# Mutating a minibinder against the Blr6173 protein

The target is the Blr6173 protein: MQPKNPLDWMLSEALDSLTRAERLRQQFGRQEACWEPPIDVLETEHELLILVALPGVNPDNVETVIHDGALVISGQRTLPPELRNARIHRLELPQGRFERRIALPLGRYAISRFVMDGCVALRLAKS

Starting binder: GSWREFREYLDKAARVYNRAVEMGASEEALEEMVSELAAFLKKLYPQISDEQIRLLIKNYEPEQ

Computed backbone of the complex, before any changes:
């Protein structure tokens, strides 16, 4: 069969290259289903303070729930609408769904949330 | 981490897309190419939406 047009060849070669790279990474690495933002968990006699590094994420779009004795923090990072057509020279802040699960010490907590520059902060008051 | 790996795959995909643009490919041919590249990346990174992957392929500047 004669080669098709140059675009078909370029796409085929790109997909072959990506496939080979992916096979090598699967041999030596693991894939993750969600991005895991960095966190700090700080404890005093009266509370846990949890700092979640979420630069560029609207805190109103961050979900926090307690499930099975763990705090689950989740959401999604996307480019702002005004930047959807921007030319991207570097993109090191992970995009897409993030989730972090934090096991909590046994007890009852009153949860409050606030924002610190670049972080979502969760205060869990011990009752 | 896995975001660094995604950026490496994205760089390869964007390179092919930009080359096709330079060659004057039709809008239909470019969308087909983006669809196939995005399908590959979506399988590896389900945490990133198809819409976002397509946008990244079109707008990412590959490294020299």
């Amino acid at each position: 069969m004669q080669p098709k047009n140059p675009l078909d060849w370029m796409l085929s070669e790109a997909l072959d290259s990506l496939t080979r790279a992916e096979r090598l990474r699967q041999q030596f690495g693991r894939q993750e289903a969600c991005w895991e933002p960095p966190i700090d968990v700080l404890e005093t006699e009266h509370e846990l303070l949890i700092l979640v590094a979420l630069p560029g994420v609207n805190p109103d779009n961050v979900e926090t729930v307690i499930h099975d004795g763990a705090l689950v923090i989740s959401g999604q990072r996307t480019l702002p609408p005004e930047l959807r057509n921007a030319r991207i020279h570097r993109l090191e802040l992970p995009q897409g769904r993030f989730e972090r699960r934090i096991a909590l010490p046994l007890g009852r907590y009153a949860i409050s949330r606030f924002v610190m520059d670049g972080c979502v902060a969760l205060r869990l008051a011990k009752s | 981490g896995s975001w660094r790996e995604f950026r490496e795959y994205l760089d390869k995909a964007a390179r092919v897309y930009n080359r096709a643009v330079e060659m004057g490919a039709s809008e239909e041919a470019l969308e087909e190419m983006v669809s196939e590249l995005a399908a590959f990346l979506k399988k590896l990174y389900p945490q990133i939406s198809d819409e976002q992957i397509r946008l990244l392929i079109k707008n990412y500047e590959p490294e020299q």

All structures and binding outcomes here are computed predictions, not laboratory measurements.

## Glu61Val

Q: The binder's loop residue Glu61 forms a salt bridge with target Arg87, touches His89 and pairs backbones with Ile88. Does Glu61Val enhance predicted affinity over the starting design, our first reference?

A: Yes, it does, and this variant becomes the reference. Valine gives up the salt bridge but keeps the backbone hydrogen bond and touches all three target residues. Its branched, nonpolar side chain probably fits this loop more snugly.

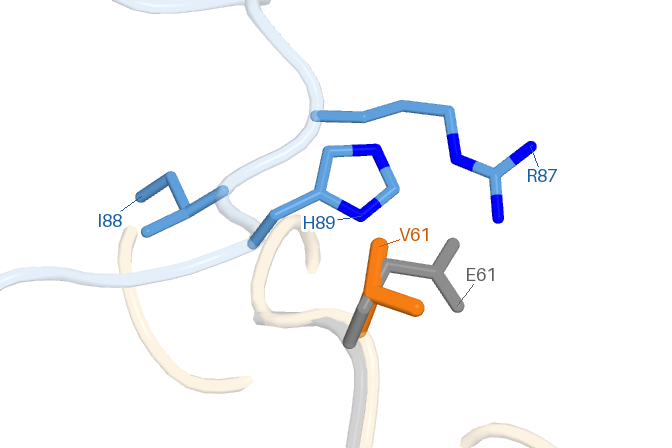
Glu61Val, with the old side chain in gray, the new one in orange, and target Arg87, Ile88 and His89 in blue. Here and below, any dashes link polar atoms that lie close in one sampled model; the discussion ignores those that don't recur across predictions.

## Leu55Tyr

Q: Leu55, in the binder's third helix, rests against target Arg84. Which direction does predicted binding move with Leu55Tyr?

A: Downward, so leucine stays. Tyrosine also reaches target Leu79 and Ile88 and hydrogen-bonds to the backbone of Leu83, Arg84 and Ala86. These added contacts do not explain the decline.

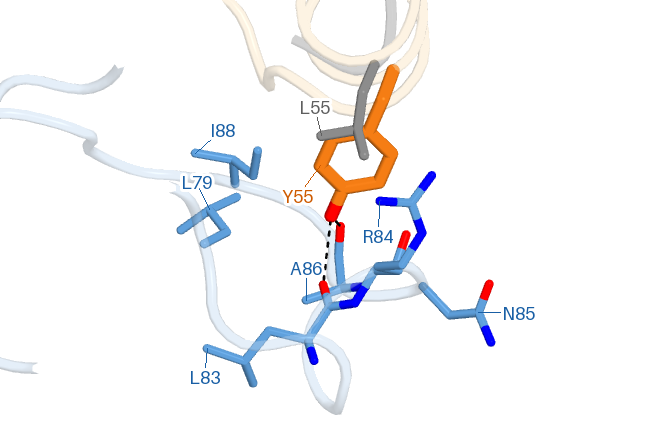
Leu55Tyr beside target Leu79, Arg84 and Ile88.

## Gln47Asn

Q: The binder's loop residue Gln47 touches target Ala33 and Trp35 and pairs backbones with Arg97. Is Gln47Asn a stronger or weaker binder than the reference?

A: Weaker, by prediction, and it is dropped. Asparagine keeps the backbone bond but trades target Trp35 for Cys34, while binder Trp3, Tyr45 and Ile48 also lose Trp35. The shorter side chain may seat the loop differently.

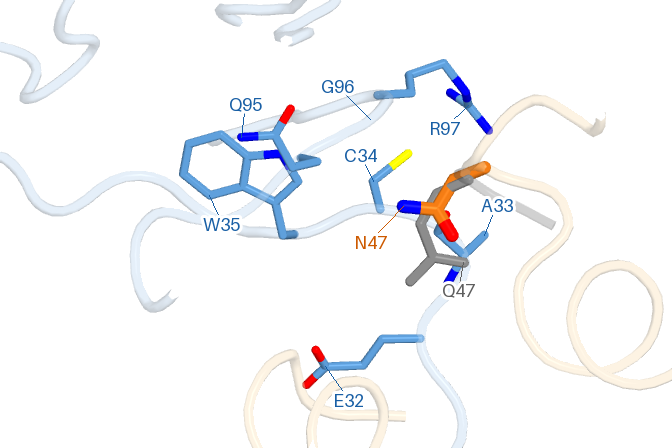
Gln47Asn with target Ala33, Cys34, Trp35 and Arg97.

## Glu5Lys+Asn59Trp

Q: Binder Glu5, in the first helix, touches target Arg25. Binder Asn59, in the third, contacts target Asn85 and Ile88 and hydrogen-bonds to the backbone of Arg84 and Ile88. Does Glu5Lys+Asn59Trp strengthen or weaken the complex?

A: It greatly weakens the modelled complex, and neither mutation is kept. Neither new residue can be placed reliably. Repulsion from target Arg25 or crowding by tryptophan could be responsible, but this trial cannot separate them.

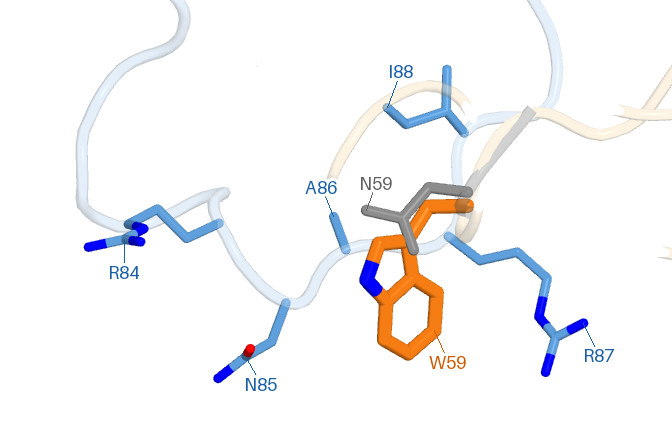
Asn59Trp with target Arg84 through Ile88.

## Val61Ala

Q: Binder Val61 lies against target Arg87, Ile88 and His89. Is Val61Ala better, worse or the same for binding?

A: Far worse in the prediction, so valine remains. Alanine retains the backbone bond to target Ile88 but no longer nestles against it, suggesting that side-chain bulk matters here. Some distant contacts with target Trp35 also disappear.

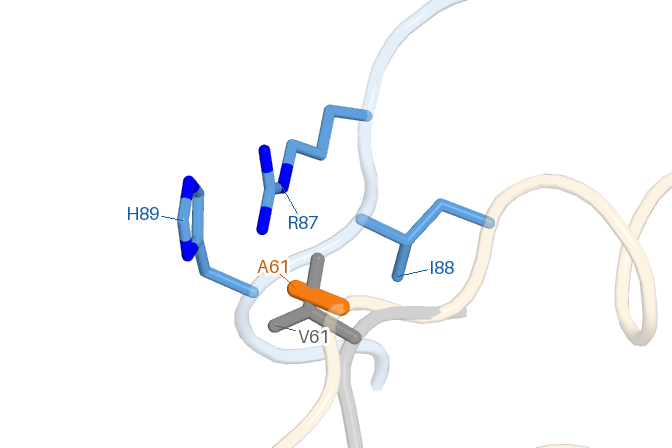
Val61Ala beside target Arg87, Ile88 and His89.

## Gln47Lys

Q: Binder Gln47 sits against target Ala33 and Trp35, its backbone bonded to Arg97. Does Gln47Lys show enhanced affinity over the reference?

A: No, predicted affinity is sharply diminished, and glutamine stays. The lysine's position is too uncertain to assign contacts. A positive charge may be unwelcome so near target Arg97.

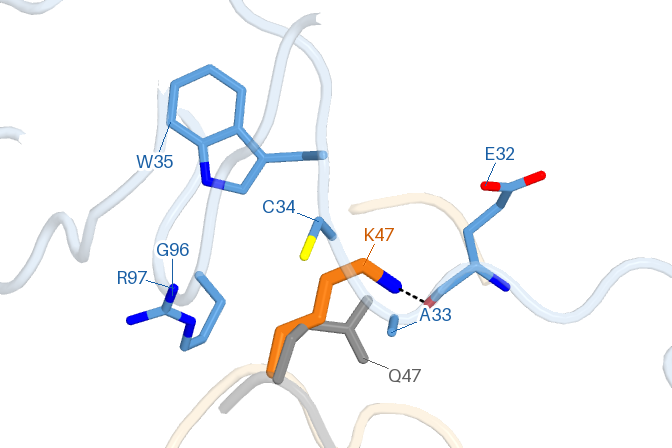
Gln47Lys with target Ala33, Trp35 and Arg97.

## Glu8Asp

Q: Glu8, in the binder's first helix, forms a salt bridge with target Arg25. Which way does binding move with Glu8Asp?

A: Nowhere; predicted binding stays about flat, and the reference is unchanged. Aspartate makes the same salt bridge, so either length of acidic side chain appears to serve.

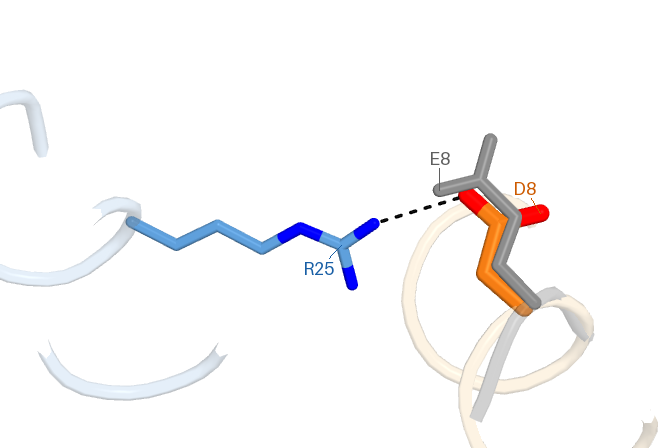
Glu8Asp beside target Arg25.

## Asn59Ser

Q: Binder Asn59 hydrogen-bonds to the target backbone at Arg84 and Ile88 and touches Asn85. Is Asn59Ser a stronger or weaker binder than the reference?

A: Much weaker, as modelled, so asparagine is retained. No dependable placement emerges for serine. It may be too short to reproduce the amide's hydrogen bond to the backbone of target Arg84.

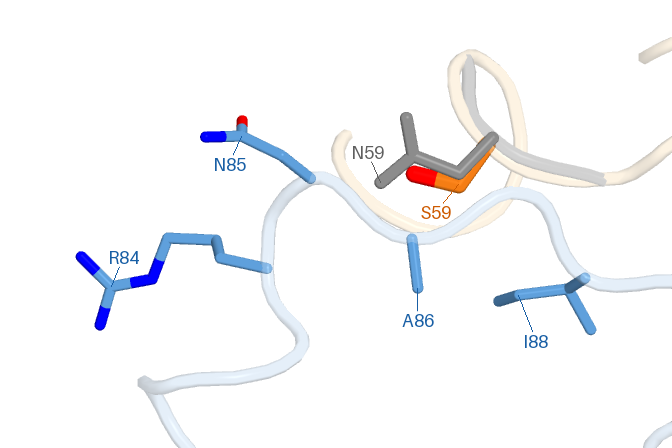
Asn59Ser with target Arg84, Asn85, Ala86 and Ile88.

## Glu36Leu

Q: Glu36, in the binder's second helix, leans on target Leu11. Does Glu36Leu strengthen or weaken the complex?

A: It strengthens the predicted complex and joins Glu61Val in the reference. Leucine meets target Leu15, and nearby contacts rearrange: binder Val16 gains target Leu11, while binder Ala20 and Met33 gain target Leu7. A nonpolar side chain likely suits this leucine-rich helix face better than a charged one.

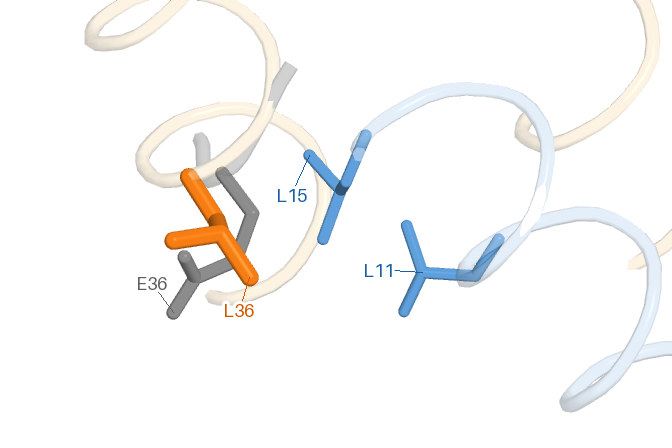
Glu36Leu beside target Leu11 and Leu15.

## Pro46Tyr

Q: The binder's loop residue Pro46 only grazes target Gln31 and Glu32. Is Pro46Tyr better, worse or the same as the reference?

A: Worse for predicted binding, so proline stays. Tyrosine merely brushes target Glu32, and binder Trp3, Tyr45 and Gln47 lose target Trp35. Proline's rigid ring may help shape the loop despite offering little direct contact.

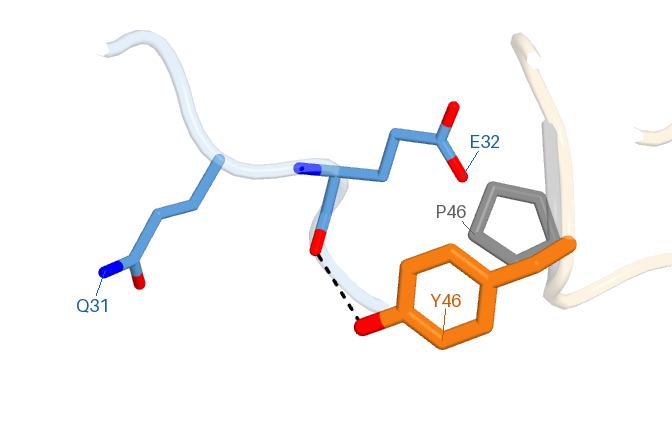
Pro46Tyr with target Gln31 and Glu32.

## Ala20Ser

Q: Ala20, in the binder's first helix, touches target Leu7. Does Ala20Ser enhance affinity over the reference?

A: No, computed affinity is comparable, and alanine is kept. Serine touches the same leucine, and is apparently small enough for its hydroxyl to be tolerated.

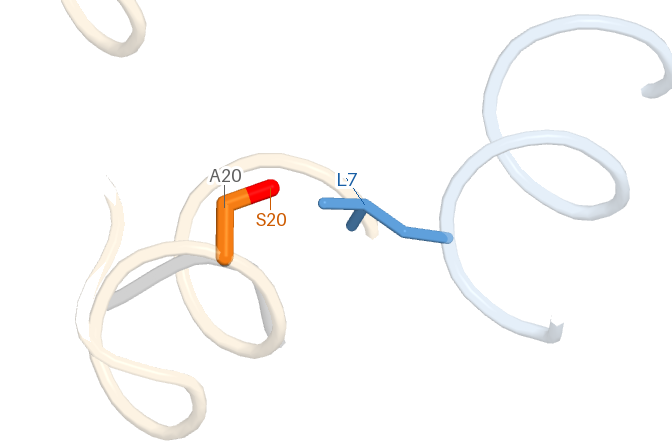
Ala20Ser beside target Leu7.

## Leu37Ser

Q: Leu37, in the binder's second helix, presses against target Leu11. Which direction does binding move with Leu37Ser?

A: Steeply downward in the prediction, so the reference holds. Serine finds no lasting partner on the target, and binder Val16, Ala20 and Met33 lose the contacts they gained with Glu36Leu. Leu37 probably supports this whole hydrophobic patch.

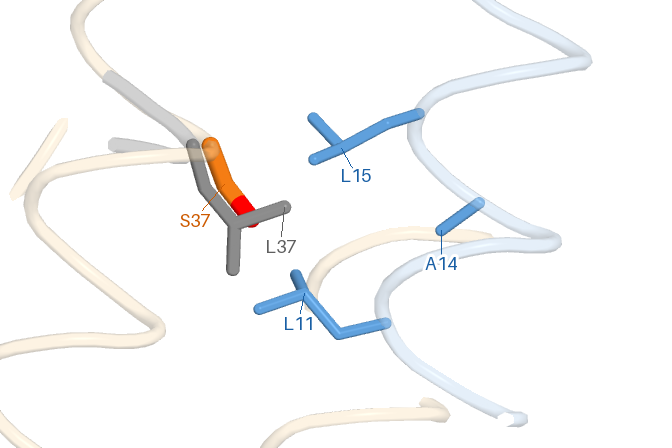
Leu37Ser with target Leu11, Ala14 and Leu15.

## Arg15Gln+Leu44Arg

Q: Binder Arg15, in the first helix, skims target Met10. Binder Leu44, in the second, sits among target Leu18, Ala21, Glu22 and Arg25. Is Arg15Gln+Leu44Arg a stronger or weaker binder than the reference?

A: It is predicted to be far weaker, and both mutations are dropped. Where the new residues sit is unclear. Arginine could disrupt leucine's packing and repel target Arg25, though a contribution from Arg15Gln cannot be excluded.

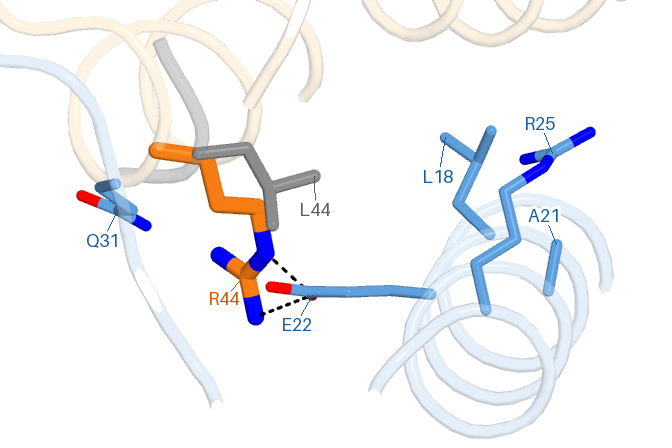
Leu44Arg with target Leu18, Ala21, Glu22 and Arg25.

## Leu44Ile+Gln47Ser

Q: Binder Leu44 contacts the target helix from Leu18 to Arg25, and binder Gln47 touches target Ala33 and Trp35. Does Leu44Ile+Gln47Ser strengthen or weaken the complex?

A: It weakens the modelled complex and is not carried forward. Isoleucine retains only target Leu18. Serine hydrogen-bonds to the target backbone at Ala33 and Cys34 and still pairs with Arg97, but misses Trp35. Lost packing at either position could account for the decline.

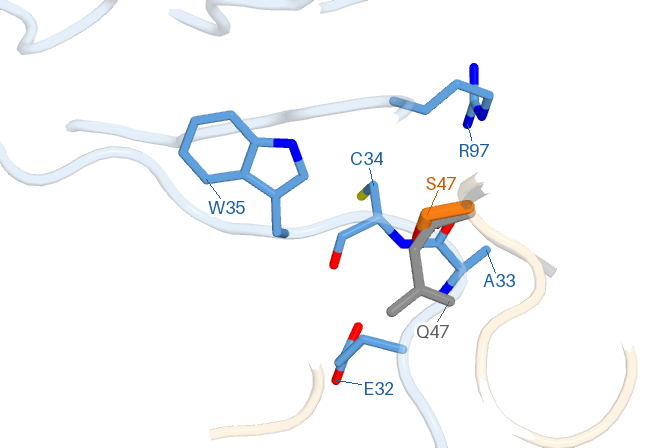
Gln47Ser with target Ala33, Cys34, Trp35 and Arg97.

## Arg7Glu

Q: Arg7, in the binder's first helix, forms a salt bridge with target Glu92. Is Arg7Glu better, worse or the same for binding?

A: About the same, as computed, so arginine remains. Glutamate bridges to target Arg90 instead and bonds to the backbone of Leu91, but sits near the like charge of Glu92. This patch seems to offer either charge both a partner and a penalty.

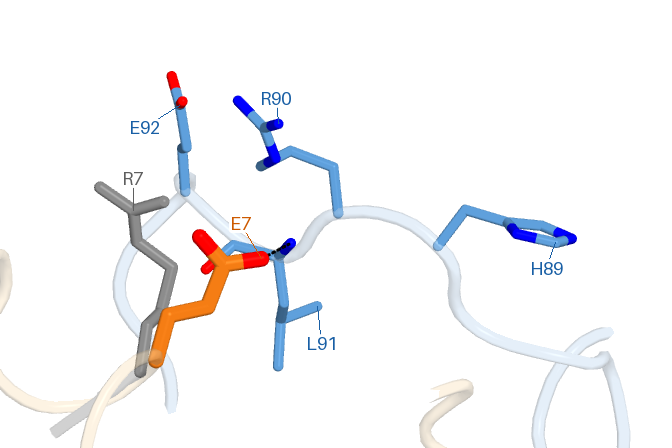
Arg7Glu beside target Arg90, Leu91 and Glu92.

## Lys12Leu+Phe40Lys

Q: Binder Lys12, in the first helix, touches target Ala14 and hydrogen-bonds to Ser17. Binder Phe40, in the second, lies on target Leu15 and Leu18. Does Lys12Leu+Phe40Lys enhance affinity over the reference?

A: Yes, predicted affinity is enhanced, and both mutations enter the reference. Leucine keeps the contact with target Ala14, while lysine lies along target Leu18 and hydrogen-bonds to Thr19. Leucine may better match its nonpolar neighbor, and lysine offers both a hydrocarbon stem and a polar tip, but neither can be credited alone.

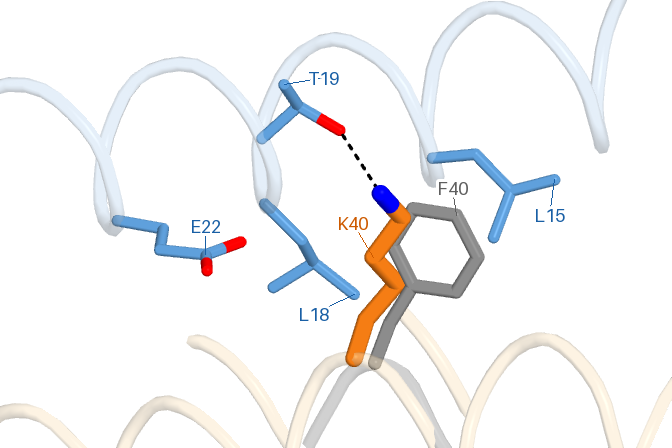
Phe40Lys with target Leu15, Leu18, Thr19 and Glu22.

## Leu44Ile

Q: Binder Leu44 now touches target Ala21, Glu22 and Arg25, with its backbone bonded to that arginine. Which way does binding move with Leu44Ile alone?

A: Downward, by prediction, so leucine stays. Isoleucine exchanges target Ala21 for Leu18 and keeps the other contacts. Branching closer to the backbone may fit less well here, which could also have hurt Leu44Ile+Gln47Ser.

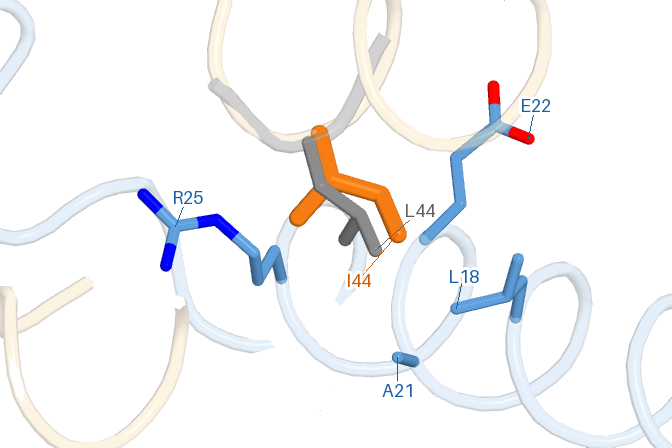
Leu44Ile beside target Leu18, Ala21, Glu22 and Arg25.

## Leu56Phe

Q: Leu56, in the binder's third helix, meets target Leu91. Is Leu56Phe a stronger or weaker binder than the reference?

A: Neither; it is predicted to be about on par, and is not adopted. The ring additionally reaches target Leu79, Ile88 and Gln95, while binder Ser2, Trp3 and Tyr45 lose target Trp35. The gains and losses may cancel.

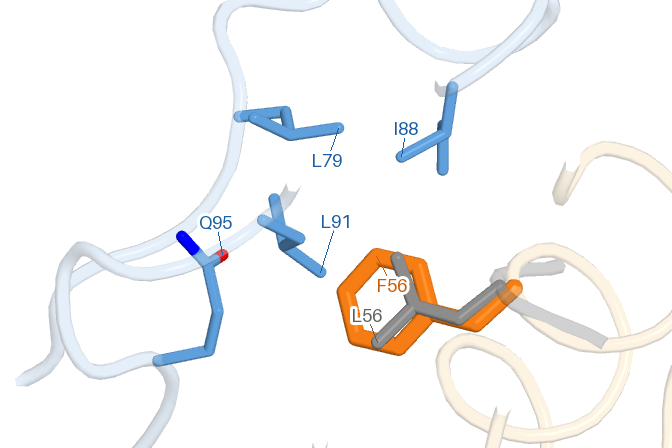
Leu56Phe with target Leu79, Ile88, Leu91 and Gln95.

## Lys12Leu+Glu36Leu+Phe40Lys+Glu61Val

The best design overall carries these four mutations and is predicted to bind far better than the starting design, with a confidently modelled interface.

Final sequence: GSWREFREYLDLAARVYNRAVEMGASEEALEEMVSLLAAKLKKLYPQISDEQIRLLIKNYVPEQ

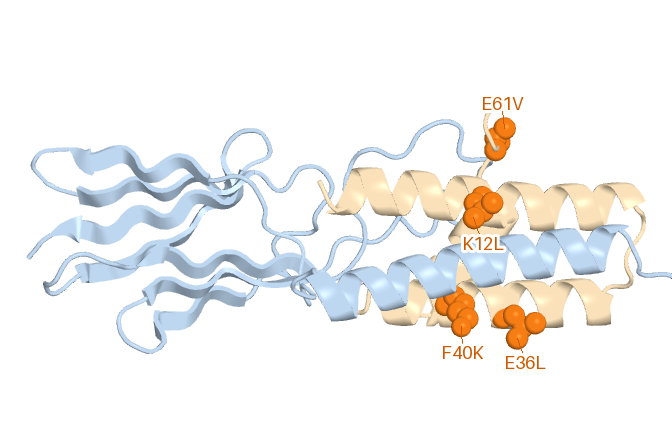
The whole final complex, with the target in pale blue, the binder in pale orange and the side chains that differ from the start as orange spheres.

Q: What does this target want from a binder?

A: Along the target helix bearing Leu7, Leu11 and Leu15, the predictions favor nonpolar side chains, notably leucine at binder positions 36 and 37. Farther along, they prefer leucine to isoleucine at binder position 44. Binder Leu12 and Lys40 are favored as a pair, with the lysine reaching the hydroxyl of target Thr19.

At the target loop from Arg84 to His89, the predictions favor backbone pairing with Ile88, supported by an amide at binder position 59 and a branched, nonpolar valine at 61. In the binder loop near target Trp35, they favor rigid Pro46 and long, neutral Gln47. Binder Trp3, never varied, spans target Trp35 and Leu91 through Gln95. Contacts with target Trp35 fade in several poorer variants but also in Arg7Glu and Leu56Phe, so their loss alone is not decisive.

The predictions tolerate a reversed charge at binder position 7, a shorter acid at 8, serine at 20 and an aromatic ring at 56. They disfavor smaller side chains at 37, 47, 59 and 61, tyrosine at 46 or 55, and a positive charge at 47 and possibly at 44.